Scientist: The target is the chemoreceptor zinc-binding domain-containing protein from Thiothrix.

Target sequence: MEKKAFFLKRLNDHVQYLRQMKGRLDGSNHFEPTTCRMCSLGGWLYGEGQREANAYGESMVELFNALFVPHERFHLASDEALRCQLDGNEIGMRRAFTEMHQLSNTLVNLLLQMDGVSGKVKSQPISAEQA

Starting minibinder: MSEREREREREEEALRRVLERLLPEYRRAAERARRTGDSSDALRRLLDTLSTFPNIPKDIYFEFIDILADFLQ

Predicted starting complex, target first:
Amino acid sequence: MEKKAFFLKRLNDHVQYLRQMKGRLDGSNHFEPTTCRMCSLGGWLYGEGQREANAYGESMVELFNALFVPHERFHLASDEALRCQLDGNEIGMRRAFTEMHQLSNTLVNLLLQMDGVSGKVKSQPISAEQA
Amino acid sequence: MSEREREREREEEALRRVLERLLPEYRRAAERARRTGDSSDALRRLLDTLSTFPNIPKDIYFEFIDILADFLQ
């Protein structure tokens, strides 16, 4: 229960950032983008995330490590989309927005795979550790 | 345009039509969840949809993200 809510929190971290960034690009809010290390998901990735992933085992660590590159690229693409929009570069903005979408989809799928792994670890006998 | 490109385009359009039919259901489910505080079934269905279709067209993807944000906030 609590572990499943945990990965929904990381998914929510990304989803809220994406919603805010979309609003900035649409002109519907005044969201100030952060670096990949300073956003909520980034704070976890570069903070406690490694320790938490290690507690689940090798499969979770592999998925955790796979988050870094698409997350960094997501921030680069979203920053580029905003820069292009502000410069009036319509073609550049559409290209960056498409990349932002693809990288977000990659992140969401990785986080959902991590949720699946957390379910398998939870179903494995805890008694092996007690013995 | 190659035959493979035409096949990909047909597949994308079919996926779009399926997902466009699902959007109103998810929006209504999110509104009900906000009122009732019980989002578990609707959220699970949305997460399953995101897991099942890794190539969601970008405009529909952001509609789903907006709905998901409402569920998770």

Colleague: All structures and changes in binding here are computed, not measured.

Scientist: The first candidate carries the binder mutations Leu47Ile and Tyr61Leu. What do the original residues touch?

Colleague: Leu47, in helix 2, rests against the target's Leu112. Tyr61, in helix 3, lies against the target's His101, Ser104 and Asn105, hydrogen-bonding to the last two. The candidate is far inferior by the score, with no reliable placement on the target. Leucine lacks tyrosine's ring and hydroxyl, a plausible cause, though Ile47 may contribute.

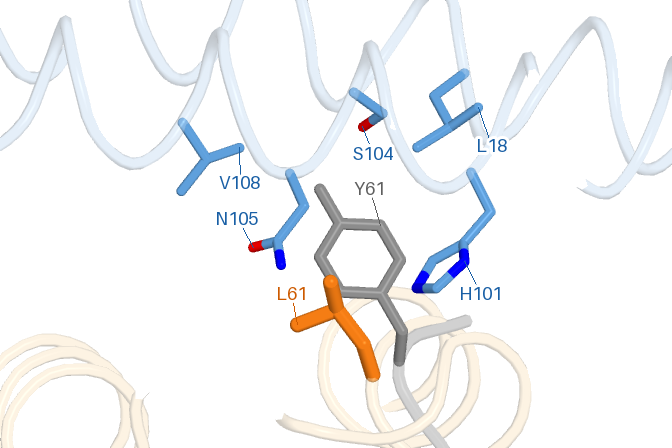
Tyr61Leu overlaid on the earlier pose near target His101, Ser104 and Asn105, with the old side chain gray, the new one orange and target residues blue. Only one of the repeated predictions is pictured each time, with dashes for its possible hydrogen bonds; the text follows the consensus of the predictions, so the two can differ.

Scientist: What about Leu43Phe with Tyr61Ile?

Colleague: Leu43, in helix 2, only grazes the target's Leu8, while Tyr61 makes those hydrogen bonds. Predicted affinity falls sharply, and the binding position is uncertain. Isoleucine cannot supply tyrosine's polar chemistry either, but the bulkier Phe43 could share the blame.

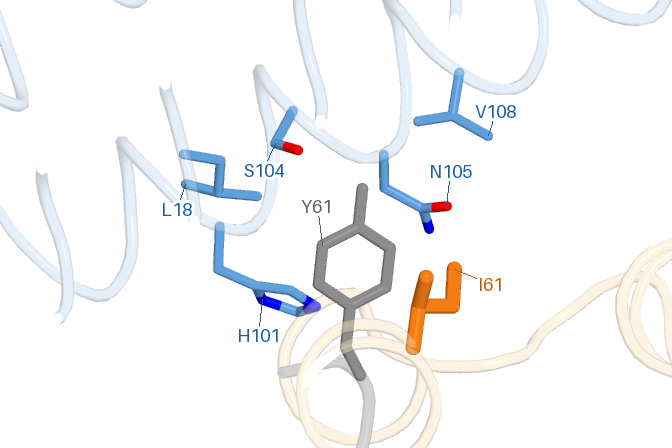
Tyr61Ile overlaid on the earlier pose near target His101, Ser104 and Asn105.

Scientist: And Arg34Lys?

Colleague: Arg34, in helix 1, has no lasting target contact. Predicted affinity is essentially unchanged, so the starting design remains the reference. Lysine keeps the charge and also stays off the target, although binder Phe62 loses contact with target Met100.

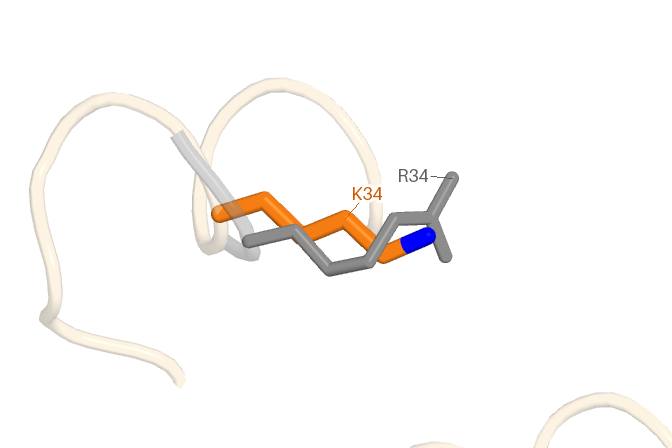
Arg34Lys, with no target residue near enough to draw.

Scientist: How does Lys58Ala with Tyr61Leu fare?

Colleague: Lys58, in helix 3 with Tyr61, lies against the target's Phe97 and His101 and hydrogen-bonds to its Thr98. The pair is predicted to weaken binding greatly, leaving no dependable pose. Every candidate lacking Tyr61 has now done this, which suggests it is an anchor, though it is never mutated alone.

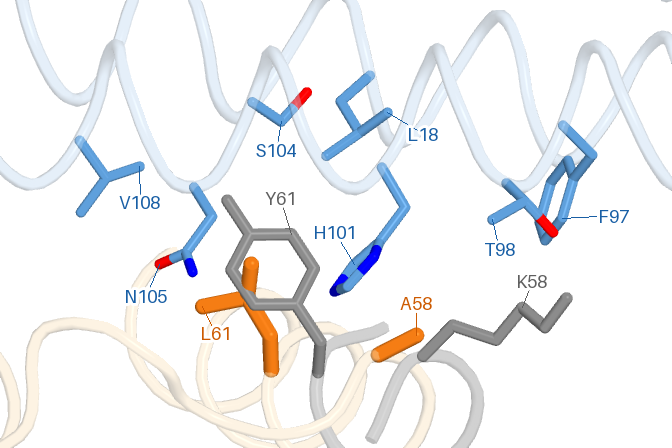
Lys58Ala and Tyr61Leu near target Phe97, Thr98, His101, Ser104 and Asn105.

Scientist: Next is Ser51Trp with Ile65Leu.

Colleague: Ser51, in helix 2, brushes the target's Asn109 and Leu112. Ile65, in helix 3, sits against the target's Val15 and Leu18. The modelled interface deteriorates severely, and no trustworthy arrangement emerges. Tryptophan may be too large here, or leucine's different branching may fit that hydrophobic patch poorly.

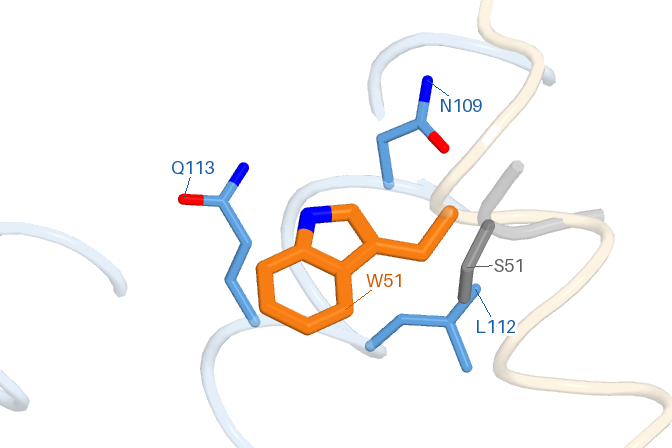
Ser51Trp near target Asn109, Leu112 and Gln113.

Scientist: What happens with Ser51Tyr and Pro57Leu?

Colleague: Ser51 has just those light contacts, and the loop residue Pro57 skims the target's His101. This candidate is much inferior by the score and cannot be placed reliably. A large ring at 51 may again crowd the interface, or losing proline may loosen the loop.

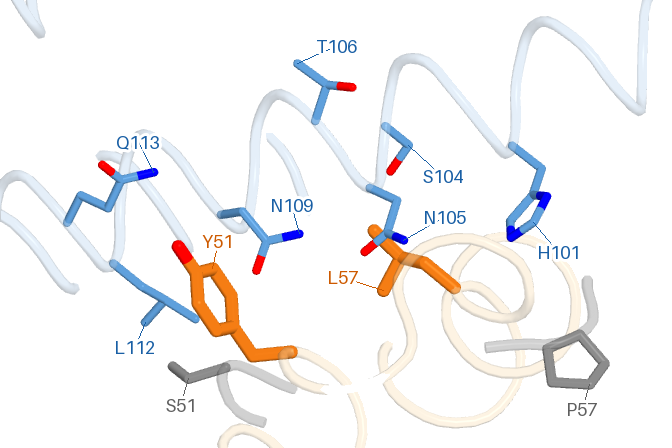
Ser51Tyr and Pro57Leu overlaid on the earlier pose near target His101, Asn105, Asn109 and Leu112.

Scientist: And Leu50Phe alone?

Colleague: Leu50, in helix 2, only just reaches the target's Val108, Asn109 and Leu112. Predicted affinity rises, and this becomes the reference. Phe50 settles against target Val108, so the larger hydrophobic side chain probably fills space that leucine leaves open.

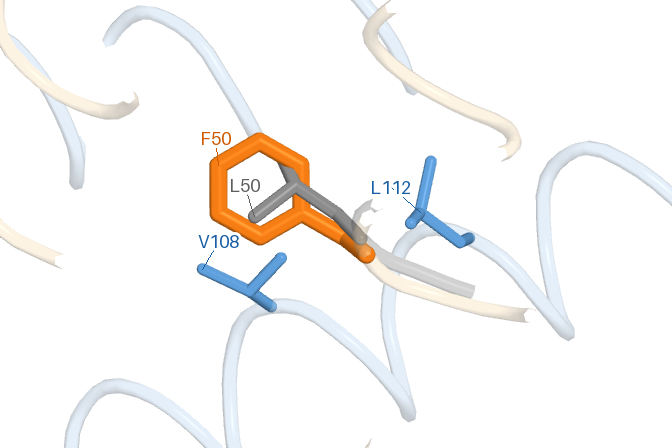
Leu50Phe beside target Val108 and Leu112.

Scientist: Now add Leu15Ala and Lys58Gln.

Colleague: Binder Leu15, in helix 1, makes no persistent target contact, while Lys58 meets the target's Phe97, Thr98 and His101. The modelled interface improves, and both mutations are kept. Gln58 holds the ring contacts but drops the hydrogen bond to target Thr98. Binder Phe50 reaches target Leu112, and the backbones of binder Pro54 and Ile56 gain hydrogen bonds to target Asn109 and Asn105, respectively. Helix 3 loses some polar contacts with target Gln16 and Arg19. Better seating of the loop may outweigh that, but neither mutation can be credited separately.

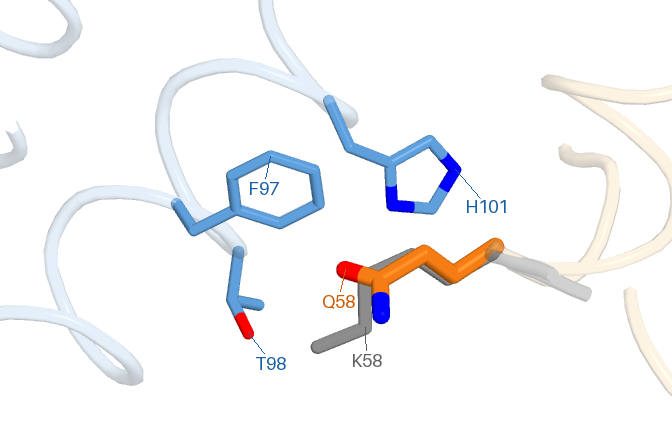
Lys58Gln beside target Phe97, Thr98 and His101.

Scientist: What do Ala30Arg and Ser39Arg do?

Colleague: Binder Ala30, in helix 1, and Ser39, in a loop, have no steady hold on the target. The pair is predicted to strengthen binding and joins the reference. Neither arginine engages the target, so any effect is presumably indirect. Binder Leu47 gains target Leu8, and hydrogen bonds return from binder Gln58 to target Thr98 and from binder Ala69's backbone to target Gln16. Binder Phe50 and Ile65 lose touch with target Leu112 and Arg19, respectively.

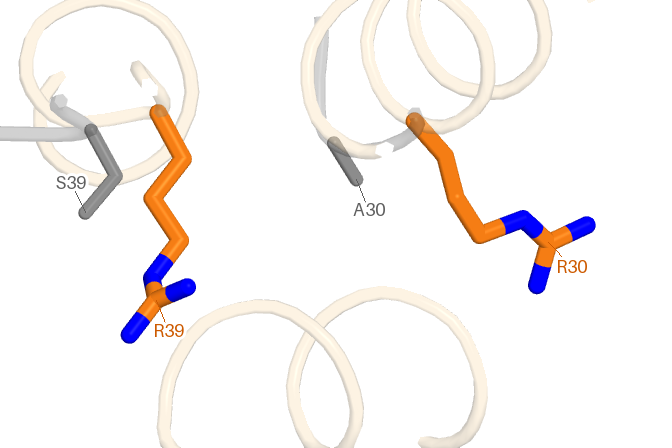
Ala30Arg and Ser39Arg, with no target residue near enough to draw.

Scientist: How about Glu7Arg with Glu63Ala?

Colleague: Neither binder glutamate, in helices 1 and 3, contacts the target consistently. Predicted affinity falls steeply. The replacements stay off the target too, but the binder shifts. Its Arg44 forms a salt bridge with target Asp115, while its Arg8, Leu47 and Phe50 lose target Gln102, Leu8 and Val108, respectively. The altered charge might drive that shift, but the contacts do not reveal how.

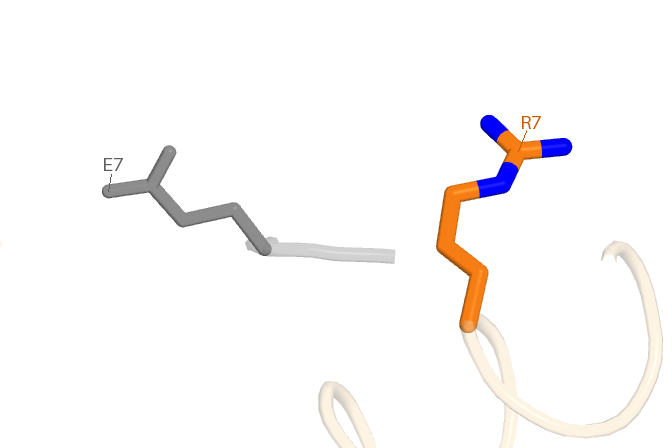
Glu7Arg with the old binder overlaid on the new pose and no target residue near enough to draw.

Scientist: And Ile56Ser with Ala69Leu?

Colleague: Ile56, in the loop, makes backbone hydrogen bonds to the target's His101 and Asn105. Ala69, in helix 3, makes one to the target's Gln16 and lies against its Arg19. The modelled interface deteriorates badly. Leu69 touches target Val15 instead, Ser56 disengages, and binder Pro54 loses both its hydrogen bonds. Isoleucine may brace the loop, or the larger Leu69 may lever the binder out of position.

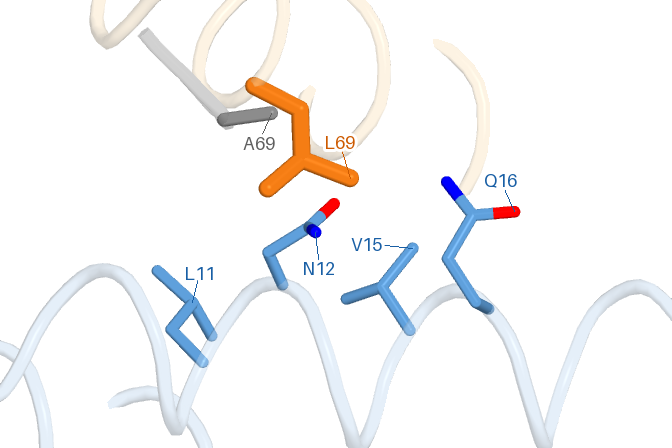
Ala69Leu near target Leu11, Asn12, Val15 and Gln16, with the old binder overlaid on the new pose.

Scientist: Suppose Phe50Leu and Gln58Lys restore two original residues.

Colleague: Phe50 currently rests on the target's Val108, and Gln58 meets its Phe97, Thr98 and His101. The candidate is about level by the score, so the reference stands. Leu50 makes only glancing contacts, while Lys58 keeps the hydrogen bond to target Thr98 and lies against that residue too. Either the mutations offset each other, or these choices matter little in this background.

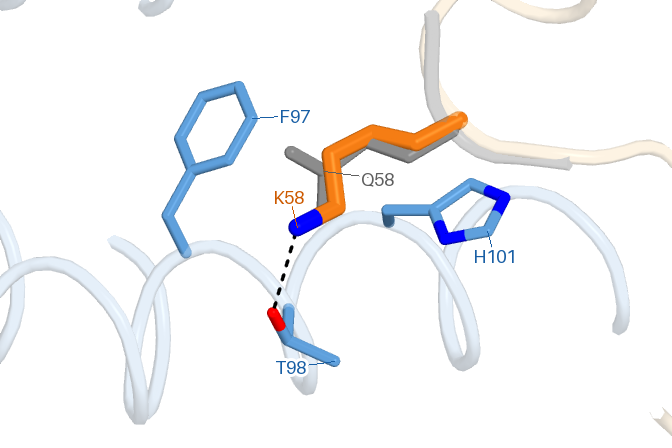
Gln58Lys beside target Phe97, Thr98 and His101.

Scientist: What about Gln58His with Ile65Val?

Colleague: Gln58 has those same partners, and Ile65 covers the target's Val15 and Leu18. Together they are predicted to weaken binding substantially. His58 keeps the ring contacts without the hydrogen bond to target Thr98, though an earlier reference also lacks that bond. Val65 touches the same residues as isoleucine but, being smaller, may fill the patch less well. The contacts do not settle the cause.

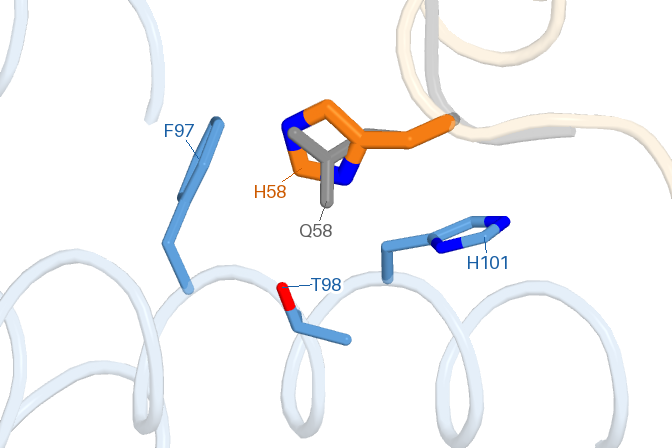
Gln58His beside target Phe97, Thr98 and His101.

Scientist: Next come Leu22Arg and Ala42Pro.

Colleague: Binder Leu22, in helix 1, and Ala42, in helix 2, form no stable target contacts. Predicted affinity hardly moves, and neither mutation is kept. Their replacements also stay clear, which may explain the tolerance, although binder Leu47 loses target Leu8.

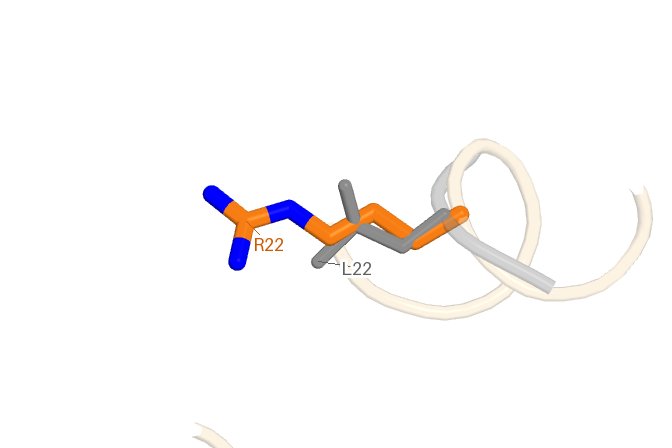
Leu22Arg, with no target residue near enough to draw.

Scientist: And Glu9Ala with Asp48Asn?

Colleague: Binder Glu9, in helix 1, and Asp48, in helix 2, have no regular target partners. The modelled interface holds steady, as does the reference. No contacts change, so removing negative charge is apparently not harmful everywhere.

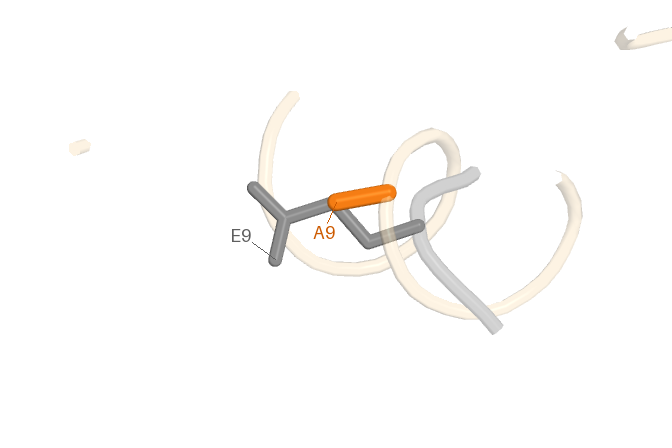
Glu9Ala, with no target residue near enough to draw.

Scientist: What does Leu47Tyr do?

Colleague: Leu47 sits against the target's Leu8 and Leu112. Predicted affinity falls a long way. Tyr47 keeps target Leu112 and hydrogen-bonds to target Asp115, but leaves Leu8. Helix 3 also loses Ala69's hydrogen bond to target Gln16 and Asp70's salt bridge to target Arg19. Despite some new packing elsewhere, the larger, more polar side chain seems to disturb the overall fit.

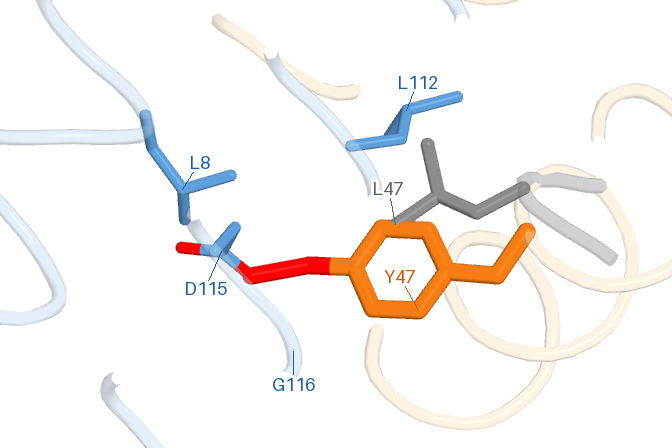
Leu47Tyr near target Leu8, Leu112 and Asp115, with the old binder overlaid on the new pose.

Scientist: Which design is best overall?

Colleague: The reference carrying Leu15Ala, Ala30Arg, Ser39Arg, Leu50Phe and Lys58Gln. It is far superior to the start by the score, with a confidently predicted interface.

Final minibinder: MSEREREREREEEAARRVLERLLPEYRRARERARRTGDRSDALRRLLDTFSTFPNIPQDIYFEFIDILADFLQ

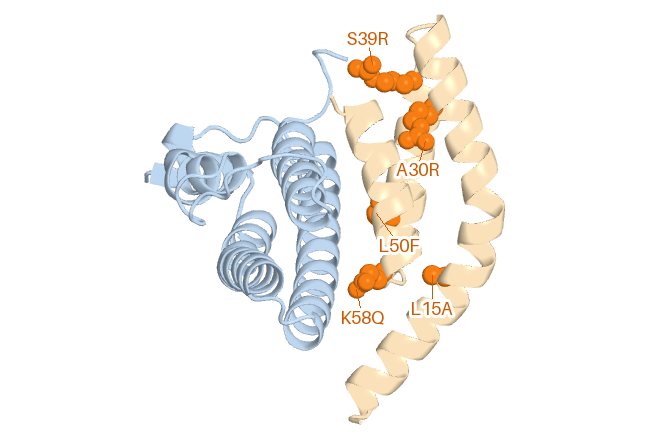
The final complex, with the target pale blue, the binder pale orange and side chains that differ from the start as orange spheres.

Scientist: What does this target want from a binder?

Colleague: The predictions favor a helix 3 with Tyr61 hydrogen-bonding to target Ser104 and Asn105, and Ile65 covering target Val15 and Leu18. They favor a long polar side chain at binder position 58, glutamine or lysine, reaching target Thr98. Other binder contacts persist without being tested: Phe62 against target Leu18, Lys22, Phe97, Met100 and His101, Leu72 against target Leu11 and Asn12, and Asp66 and Asp70 paired with target Arg19.

In helix 2, they favor leucine at 47 and a hydrophobic residue at 50, where phenylalanine helps on its own but may be dispensable later. The loop's Pro54 and Ile56 offer backbone hydrogen bonds to target His101, Asn105 and Asn109.

The clearest thing to avoid is tyrosine at binder position 47. On evidence from paired mutations only, the predictions also discourage aliphatic residues at 61, large rings at 51, replacing Ile65, and the combinations Ile56Ser with Ala69Leu and Glu7Arg with Glu63Ala.